# Fitting a nanobody to a reductase-like protein

The surface this nanobody covers is mostly loop. A stretch near the target's N-terminus offers hydrophobic side chains and exposed backbone, bordered by strands, a helix and several arginines. The target is a ribonucleoside-triphosphate reductase-like protein from unclassified Candidatus Bathyarchaeota.

Target sequence: MRIKGFVDLSMVDWDGHVVSVVWTPGCNFRCGFCFNKTLVLKPESLSDVPEEKVLSFLDANRRFLDGICITGGEPTLQPDLDVFCGKVKKLGLKVKLDSNGSNPAVLKSLISRGLIDYVALDVKAPLNPESYGRVTGVSSESLVERVKESISLLMNSGLDYEFRTTVVPGLHSEDDIRMICEDIRGAKRYVLQVYRPGDTIDPSFKMLKPPSREFMLKLAEIASKYVKEVRVRGLV

Starting nanobody: QLQLVESGGGLVQAGGSLRLSCTASGSVAAMGWFRQGPGKEREFVAYIGVDDGYTYYADSVKGRFTISRDNAKNTLYLQMNSLKSEDTAVYYCAAQDDGDDHRSVWGKGTRVTVSS

Here is the predicted structure of the unmutated complex.
Amino acid sequence: MRIKGFVDLSMVDWDGHVVSVVWTPGCNFRCGFCFNKTLVLKPESLSDVPEEKVLSFLDANRRFLDGICITGGEPTLQPDLDVFCGKVKKLGLKVKLDSNGSNPAVLKSLISRGLIDYVALDVKAPLNPESYGRVTGVSSESLVERVKESISLLMNSGLDYEFRTTVVPGLHSEDDIRMICEDIRGAKRYVLQVYRPGDTIDPSFKMLKPPSREFMLKLAEIASKYVKEVRVRGLV
Amino acid sequence: QLQLVESGGGLVQAGGSLRLSCTASGSVAAMGWFRQGPGKEREFVAYIGVDDGYTYYADSVKGRFTISRDNAKNTLYLQMNSLKSEDTAVYYCAAQDDGDDHRSVWGKGTRVTVSS
Repeated sequence: MRIKGFVDLSMVDWDGHVVSVVWTPGCNFRCGFCFNKTLVLKPESLSDVPEEKVLSFLDANRRFLDGICITGGEPTLQPDLDVFCGKVKKLGLKVKLDSNGSNPAVLKSLISRGLIDYVALDVKAPLNPESYGRVTGVSSESLVERVKESISLLMNSGLDYEFRTTVVPGLHSEDDIRMICEDIRGAKRYVLQVYRPGDTIDPSFKMLKPPSREFMLKLAEIASKYVKEVRVRGLV
Repeated sequence: QLQLVESGGGLVQAGGSLRLSCTASGSVAAMGWFRQGPGKEREFVAYIGVDDGYTYYADSVKGRFTISRDNAKNTLYLQMNSLKSEDTAVYYCAAQDDGDDHRSVWGKGTRVTVSS
């Protein structure tokens, strides 16, 4: 599998787990606020991390690590994601997958084959083409239907999971979060991620301040009417 | 350069208590304790998230050890109660960098010896 980033130890990428993190290149979305600009737009400018380096580290430390988080652009774009997950599972380690939900067939295959243990699925906007186009740069009814399929798949799978929204000032309102929550009603867990300025795909997002603590807590209060466990991540 | 300084190690009798401290020189997203016993591999003990206060413990220490943090002092604590000889180890502080690179940093460790 192509890997463009590697963190050997993380206490912040999977609650209740000590994990390694890997970043895969490429994404089928163009979110203006995306921090992974180089991974998405120019992945060839990044040095490769040998898969063998990652697997050797996991094997040497499997008594101390719980598993790995696979993230990046969109990991489901990697044709050998399942092979890599299988190698990690053979070490007796758990796998968390971050995904934008655009590939429900890949998610279904990974779940049914027991190749992943946890999914963090991004729900970027209210589930309609206009809202998704505004936030992700991709406006398609078929894309929105695939994201809806991925949501339903996870909720019916018996797998542990979270839905996640990065809250960006000017892109997400209270009504947007309420609409998302209506579509994920009864989910196990919903995470509201604080947007932070960085090297974003759209430079105009660098000028945005993070959402206020008060605004994020208001969104969590709204979401708590729909989802049993609501978390806010990235408050300072 | 983020740096971690542990303190509070020492000799204690079985059934006793000890409190470890670790001070970070800069911003961190999470902090935790790891240990390495004589002739053993390094193992996880506990961690705490800075933003949310989320705590996670290894099964071997649940109910005996309490991890906590003083945000104003940028200091991590481990309260160790009901100590056993198996708890004899060098205890290492680890922290997750608060930057975009998610780097982890290790302290040099502090020795705990539990005598019978």

Every structure and change in binding described here is predicted, with nothing measured. Each candidate makes one substitution in the working design, the best so far. Numbering is sequential along each chain and follows no antibody scheme.

## 1. p.Tyr54Asn

Problem: The binder's Tyr54, in CDR2, rests on target Asp15 and Gly16 and hydrogen-bonds to the latter's backbone. Gain, loss or no change from p.Tyr54Asn?

Solution: A predicted gain, and the substitution is kept. Asn54 makes no lasting target contact, so the contacts do not explain the improvement.

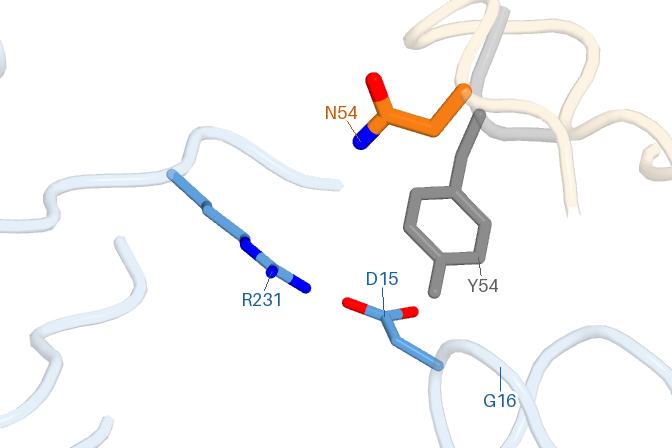
The p.Tyr54Asn site, with the old side chain gray, the new one orange, and target Asp15, Gly16 and Arg231 blue. Throughout, dashed lines are the polar contacts of just the one model drawn; only those that persist from model to model count as bonds in the text.

## 2. p.Tyr47Asn

Problem: Just before CDR2, binder Tyr47 lies against target Met11, Gly16 and Val18, hydrogen-bonding to the backbone of Gly16 and His17. If the working design acquires p.Tyr47Asn, which way does binding move?

Solution: Sharply downward, the prediction says, so Tyr47 stays. Asn47 only grazes target Met11. It is probably too short to cover the hydrophobic patch or reach the backbone beyond.

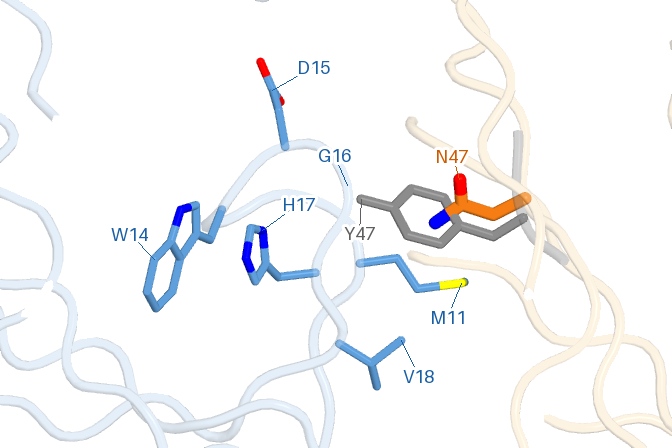
The p.Tyr47Asn site with target Met11, Gly16, His17 and Val18.

## 3. p.Asp98Phe

Problem: In CDR3, binder Asp98 just brushes target Arg196. Does the p.Asp98Phe candidate show enhanced affinity over the working design?

Solution: No, predicted affinity is diminished, and Asp98 remains. Phe98 meets target Arg196, Gly234 and Val236, but hydrogen bonds shift elsewhere: new ones form, while binder Gln96 loses its bond to target Leu9 and binder Ser104 its bond to target Asp8. This rearrangement may cost more than the ring adds.

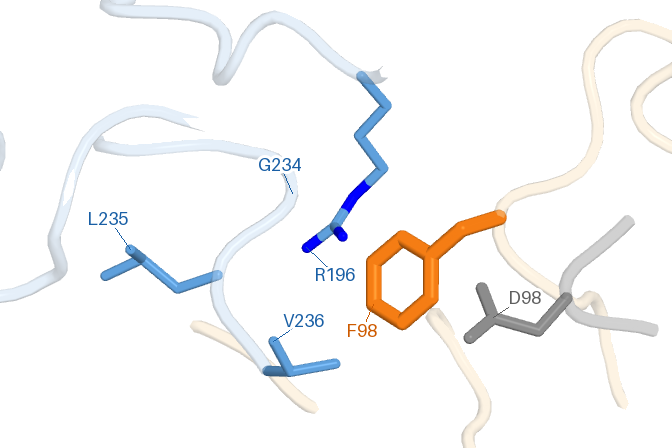
The p.Asp98Phe site with target Arg196, Gly234 and Val236.

## 4. p.Tyr56His

Problem: Binder Tyr56, just past CDR2, leans on target Asp15 and Gly16. Will the target be bound less tightly after p.Tyr56His?

Solution: No, about equally tightly, as modelled, and Tyr56 is retained. His56 touches target Gly16 and hydrogen-bonds to its backbone, apparently trading one modest interaction for another.

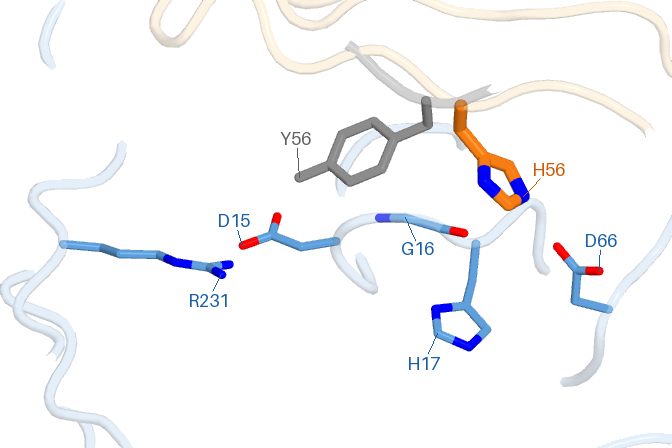
The p.Tyr56His site with target Asp15, Gly16 and His17.

## 5. p.Gly49Leu

Problem: Gly49, in the binder's CDR2, has no persistent contact with the target. True or false: the p.Gly49Leu candidate binds less tightly than the working design.

Solution: False; it is predicted to bind far more tightly, and it becomes the working design. Leu49 only skims target Met11, Val12 and Asp15. However, binder Tyr47 gains a hydrogen bond to the Met11 backbone, and binder Asp52 forms a salt bridge with target Arg231. Replacing a flexible glycine may steady the loop and position its neighbours.

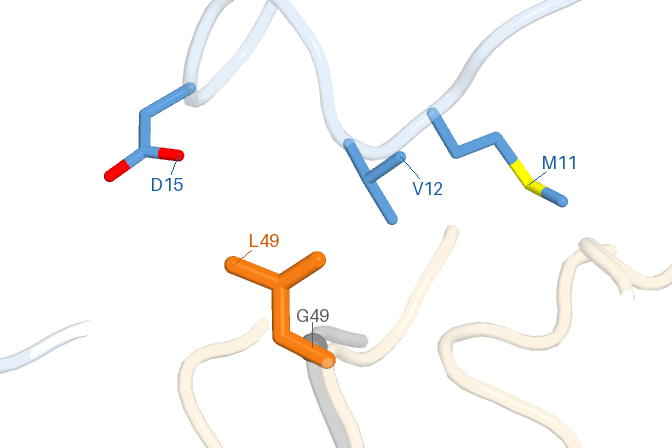
The p.Gly49Leu site with target Met11, Val12 and Asp15.

## 6. p.Asp101Ser

Problem: Binder Asp101, in CDR3, makes glancing contact with target Val7. Is p.Asp101Ser enhancing, neutral or detrimental for affinity?

Solution: Neutral in the prediction, so Asp101 stays. Ser101 has no steady partner on the target, and there is probably little to lose here.

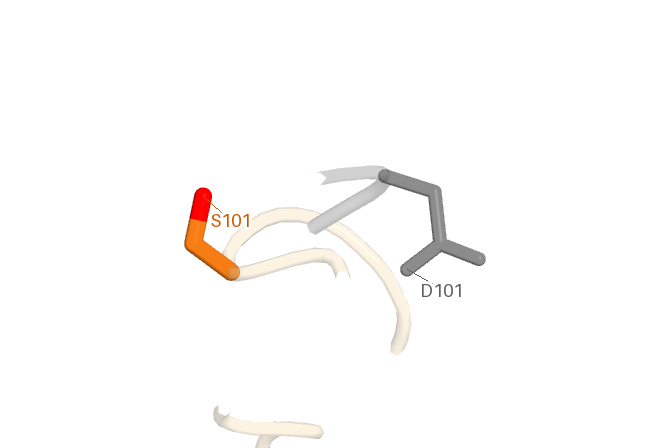
The p.Asp101Ser site, with the old binder laid onto the new pose and no target residue near enough to draw.

## 7. p.Gln96Asn

Problem: Gln96, in the binder's CDR3, hydrogen-bonds to the backbone of target Leu9 and Met11 and sits against Ser10 and Val12. Gain, loss or no change from p.Gln96Asn?

Solution: A computed gain, which is carried forward. Asn96 keeps both hydrogen bonds and the Ser10 contact with a side chain one carbon shorter. Binder Leu49, Asp100 and Asp101 now settle against target Val12, Phe35 and Trp23, respectively, although binder Tyr47 loses its bond to Met11. The shorter amide may let the surfaces sit closer.

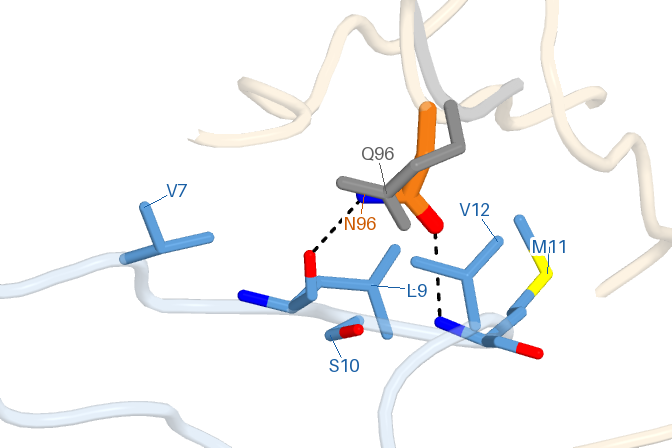
The p.Gln96Asn site with target Leu9, Ser10, Met11 and Val12.

## 8. p.Ala94Val

Problem: At the base of CDR3, binder Ala94 lightly touches target Leu9 and Met11. Suppose the working design acquires p.Ala94Val: where does binding move?

Solution: Probably nowhere; the prediction is flat, and Ala94 stays. Val94 presses on target Met11, but binder Phe34 loses that contact and binder Trp106 leaves target Phe64. The extra bulk seems merely to redistribute the packing.

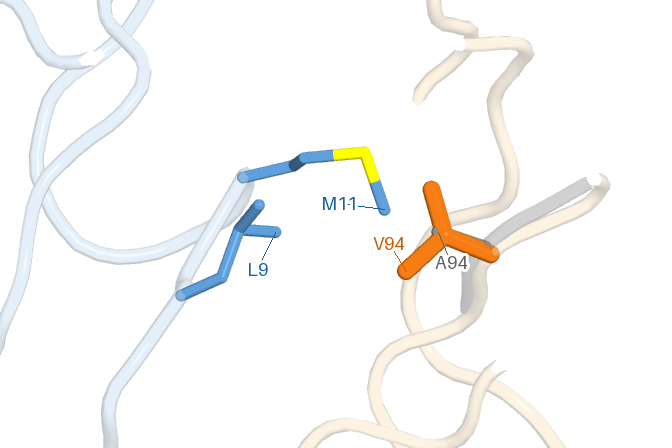
The p.Ala94Val site with target Leu9 and Met11.

## 9. p.Ala30Leu

Problem: Binder Ala30, in CDR1, sits against target Met11. Does p.Ala30Leu enhance affinity over the working design?

Solution: No, predicted affinity is greatly diminished, and Ala30 is kept. This candidate yields no reliable bound arrangement, so its contacts cannot be read. A plausible inference is that the space beside Met11 fits a methyl group but not a leucine.

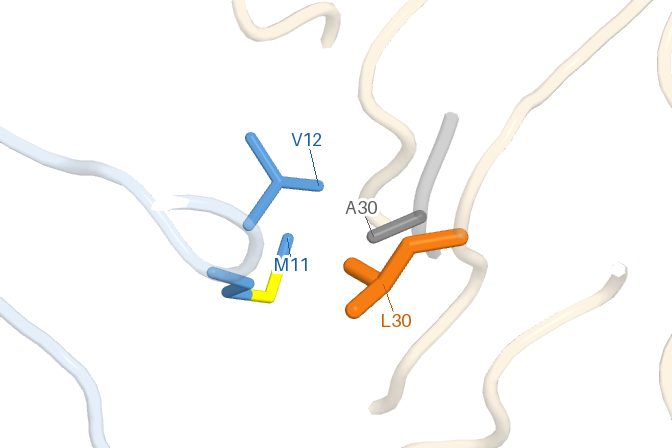
The p.Ala30Leu site with target Met11 and Val12.

## 10. p.Tyr56Val

Problem: The ring of binder Tyr56 still covers target Asp15 and Gly16. Will the target be held less tightly after p.Tyr56Val?

Solution: No, the expected hold is about the same, and the working design stands. Val56 scarcely reaches Gly16, while new contacts appear elsewhere, including binder Phe44 with target Phe64. As with histidine, the result suggests that tyrosine is not essential here.

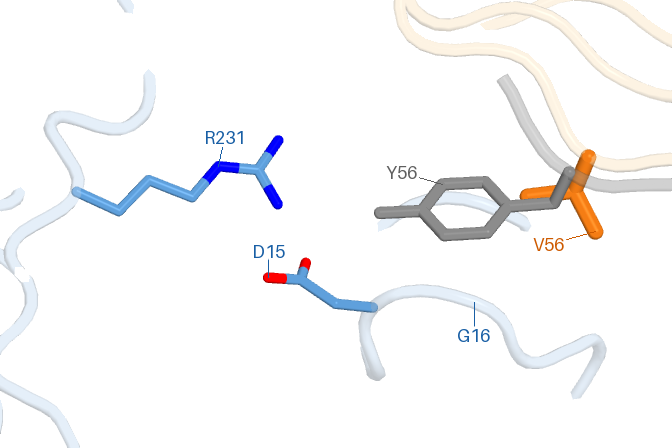
The p.Tyr56Val site with target Asp15, Gly16 and Arg231.

## 11. p.Ser104Asp

Problem: Late in CDR3, binder Ser104 hydrogen-bonds to target Asp8 and touches Leu9. True or false: p.Ser104Asp loosens binding.

Solution: False; computed binding is roughly equal, and Ser104 remains. Asp104 keeps the Leu9 contact but replaces the hydrogen bond with a like charge beside Asp8. Solvent may soften the repulsion, or a regained bond from binder Tyr47 to the target's Met11 backbone may offset it.

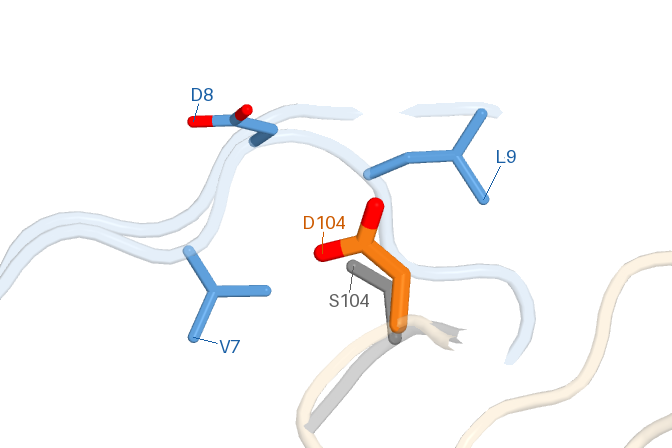
The p.Ser104Asp site with target Val7, Asp8 and Leu9.

## 12. p.Asp101Asn

Problem: Binder Asp101 now lies against target Trp23. How should p.Asp101Asn be classified: enhancing, neutral or detrimental?

Solution: Neutral for predicted affinity, and it is not adopted. The similarly shaped Asn101 keeps the Trp23 contact, suggesting that the charge matters little.

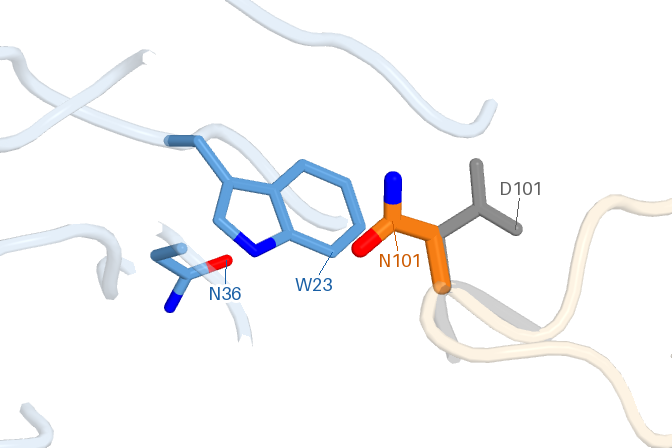
The p.Asp101Asn site with target Trp23 and Asn36.

## 13. p.Asn54Phe

Problem: In the working design, binder Asn54 grazes target Arg231. Gain, loss or no change from p.Asn54Phe?

Solution: No change is predicted, so Asn54 stays. Phe54 covers target Asp15 and Gly16, and binder Asp51 gains a salt bridge with target Arg233. Meanwhile, binder Tyr47 and Tyr56 lose packing against Gly16 and Asp15, respectively, so gains and losses may cancel.

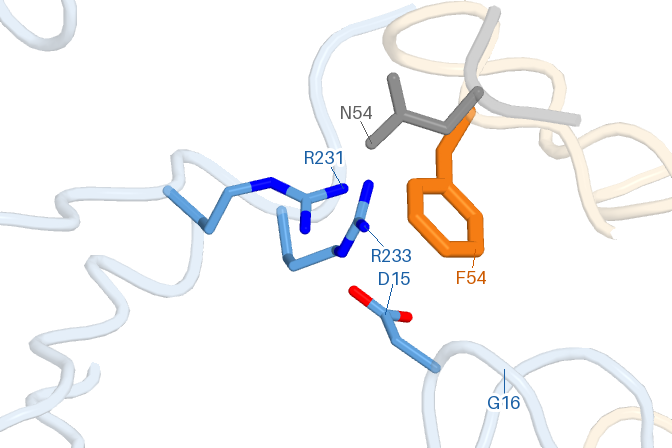
The p.Asn54Phe site with target Asp15, Gly16, Arg231 and Arg233.

## 14. p.Asn54Ser

Problem: Binder Asn54 still has only its faint contact with target Arg231. With p.Asn54Ser, which direction would binding take?

Solution: Most likely neither; modelled binding stays level, and Asn54 is retained. Ser54 has no stable target contact, so the two small polar residues appear interchangeable.

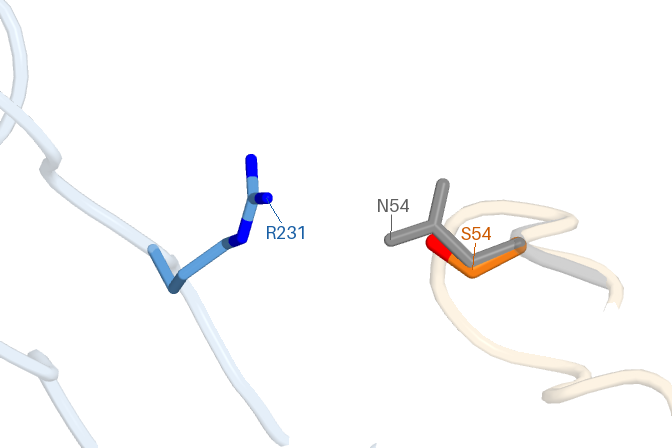
The p.Asn54Ser site with target Arg231.

## 15. p.Met31Lys

Problem: Binder Met31, at the end of CDR1, is in marginal contact with target Met11. Does the p.Met31Lys candidate show enhanced affinity?

Solution: No, computed affinity is diminished, and Met31 stays. Lys31 touches Met11 just as lightly, so the contacts offer no explanation. This position usually points into a nanobody's core, where a charge could disturb the fold.

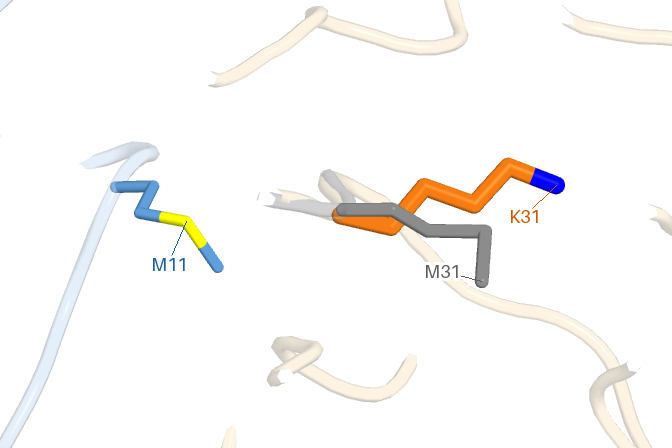
The p.Met31Lys site with target Met11.

## What this target wants

The best design overall carries p.Gly49Leu/p.Tyr54Asn/p.Gln96Asn. It is predicted to bind far better than the start, with a confidently modelled interface.

Final nanobody: QLQLVESGGGLVQAGGSLRLSCTASGSVAAMGWFRQGPGKEREFVAYILVDDGNTYYADSVKGRFTISRDNAKNTLYLQMNSLKSEDTAVYYCAANDDGDDHRSVWGKGTRVTVSS

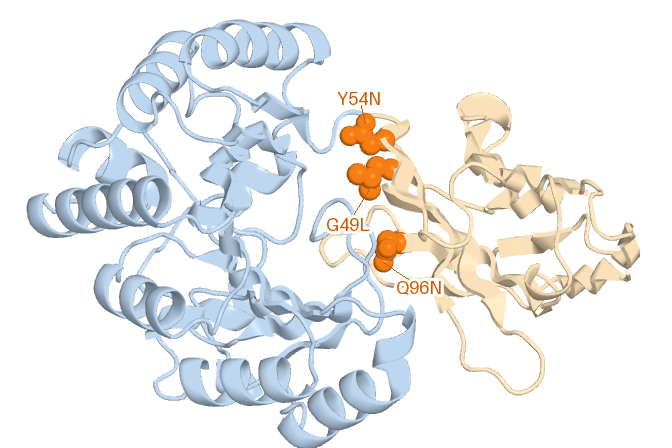
The final complex, with the target pale blue, the binder pale orange and the substituted side chains as orange spheres.

The predictions favor a binder built around the target loop from Leu9 to Val18. The binder's aromatic Phe34, Phe44, Tyr47 and Trp106 together cover target Leu9, Met11, Val18 and nearby Phe64. Binder Tyr47 and a short amide at position 96 hydrogen-bond to the loop's backbone. Leucine is strongly preferred to glycine at binder position 49, and it comes with a salt bridge from binder Asp52 to target Arg231.

Binder positions 56, 94, 101 and 104 tolerate the alternatives tried. At 54, asparagine outranks tyrosine, while serine and phenylalanine match asparagine in a later design. The predictions argue against shrinking the binder's Tyr47 to asparagine, enlarging Ala30 to leucine, putting lysine at 31 or placing phenylalanine at 98.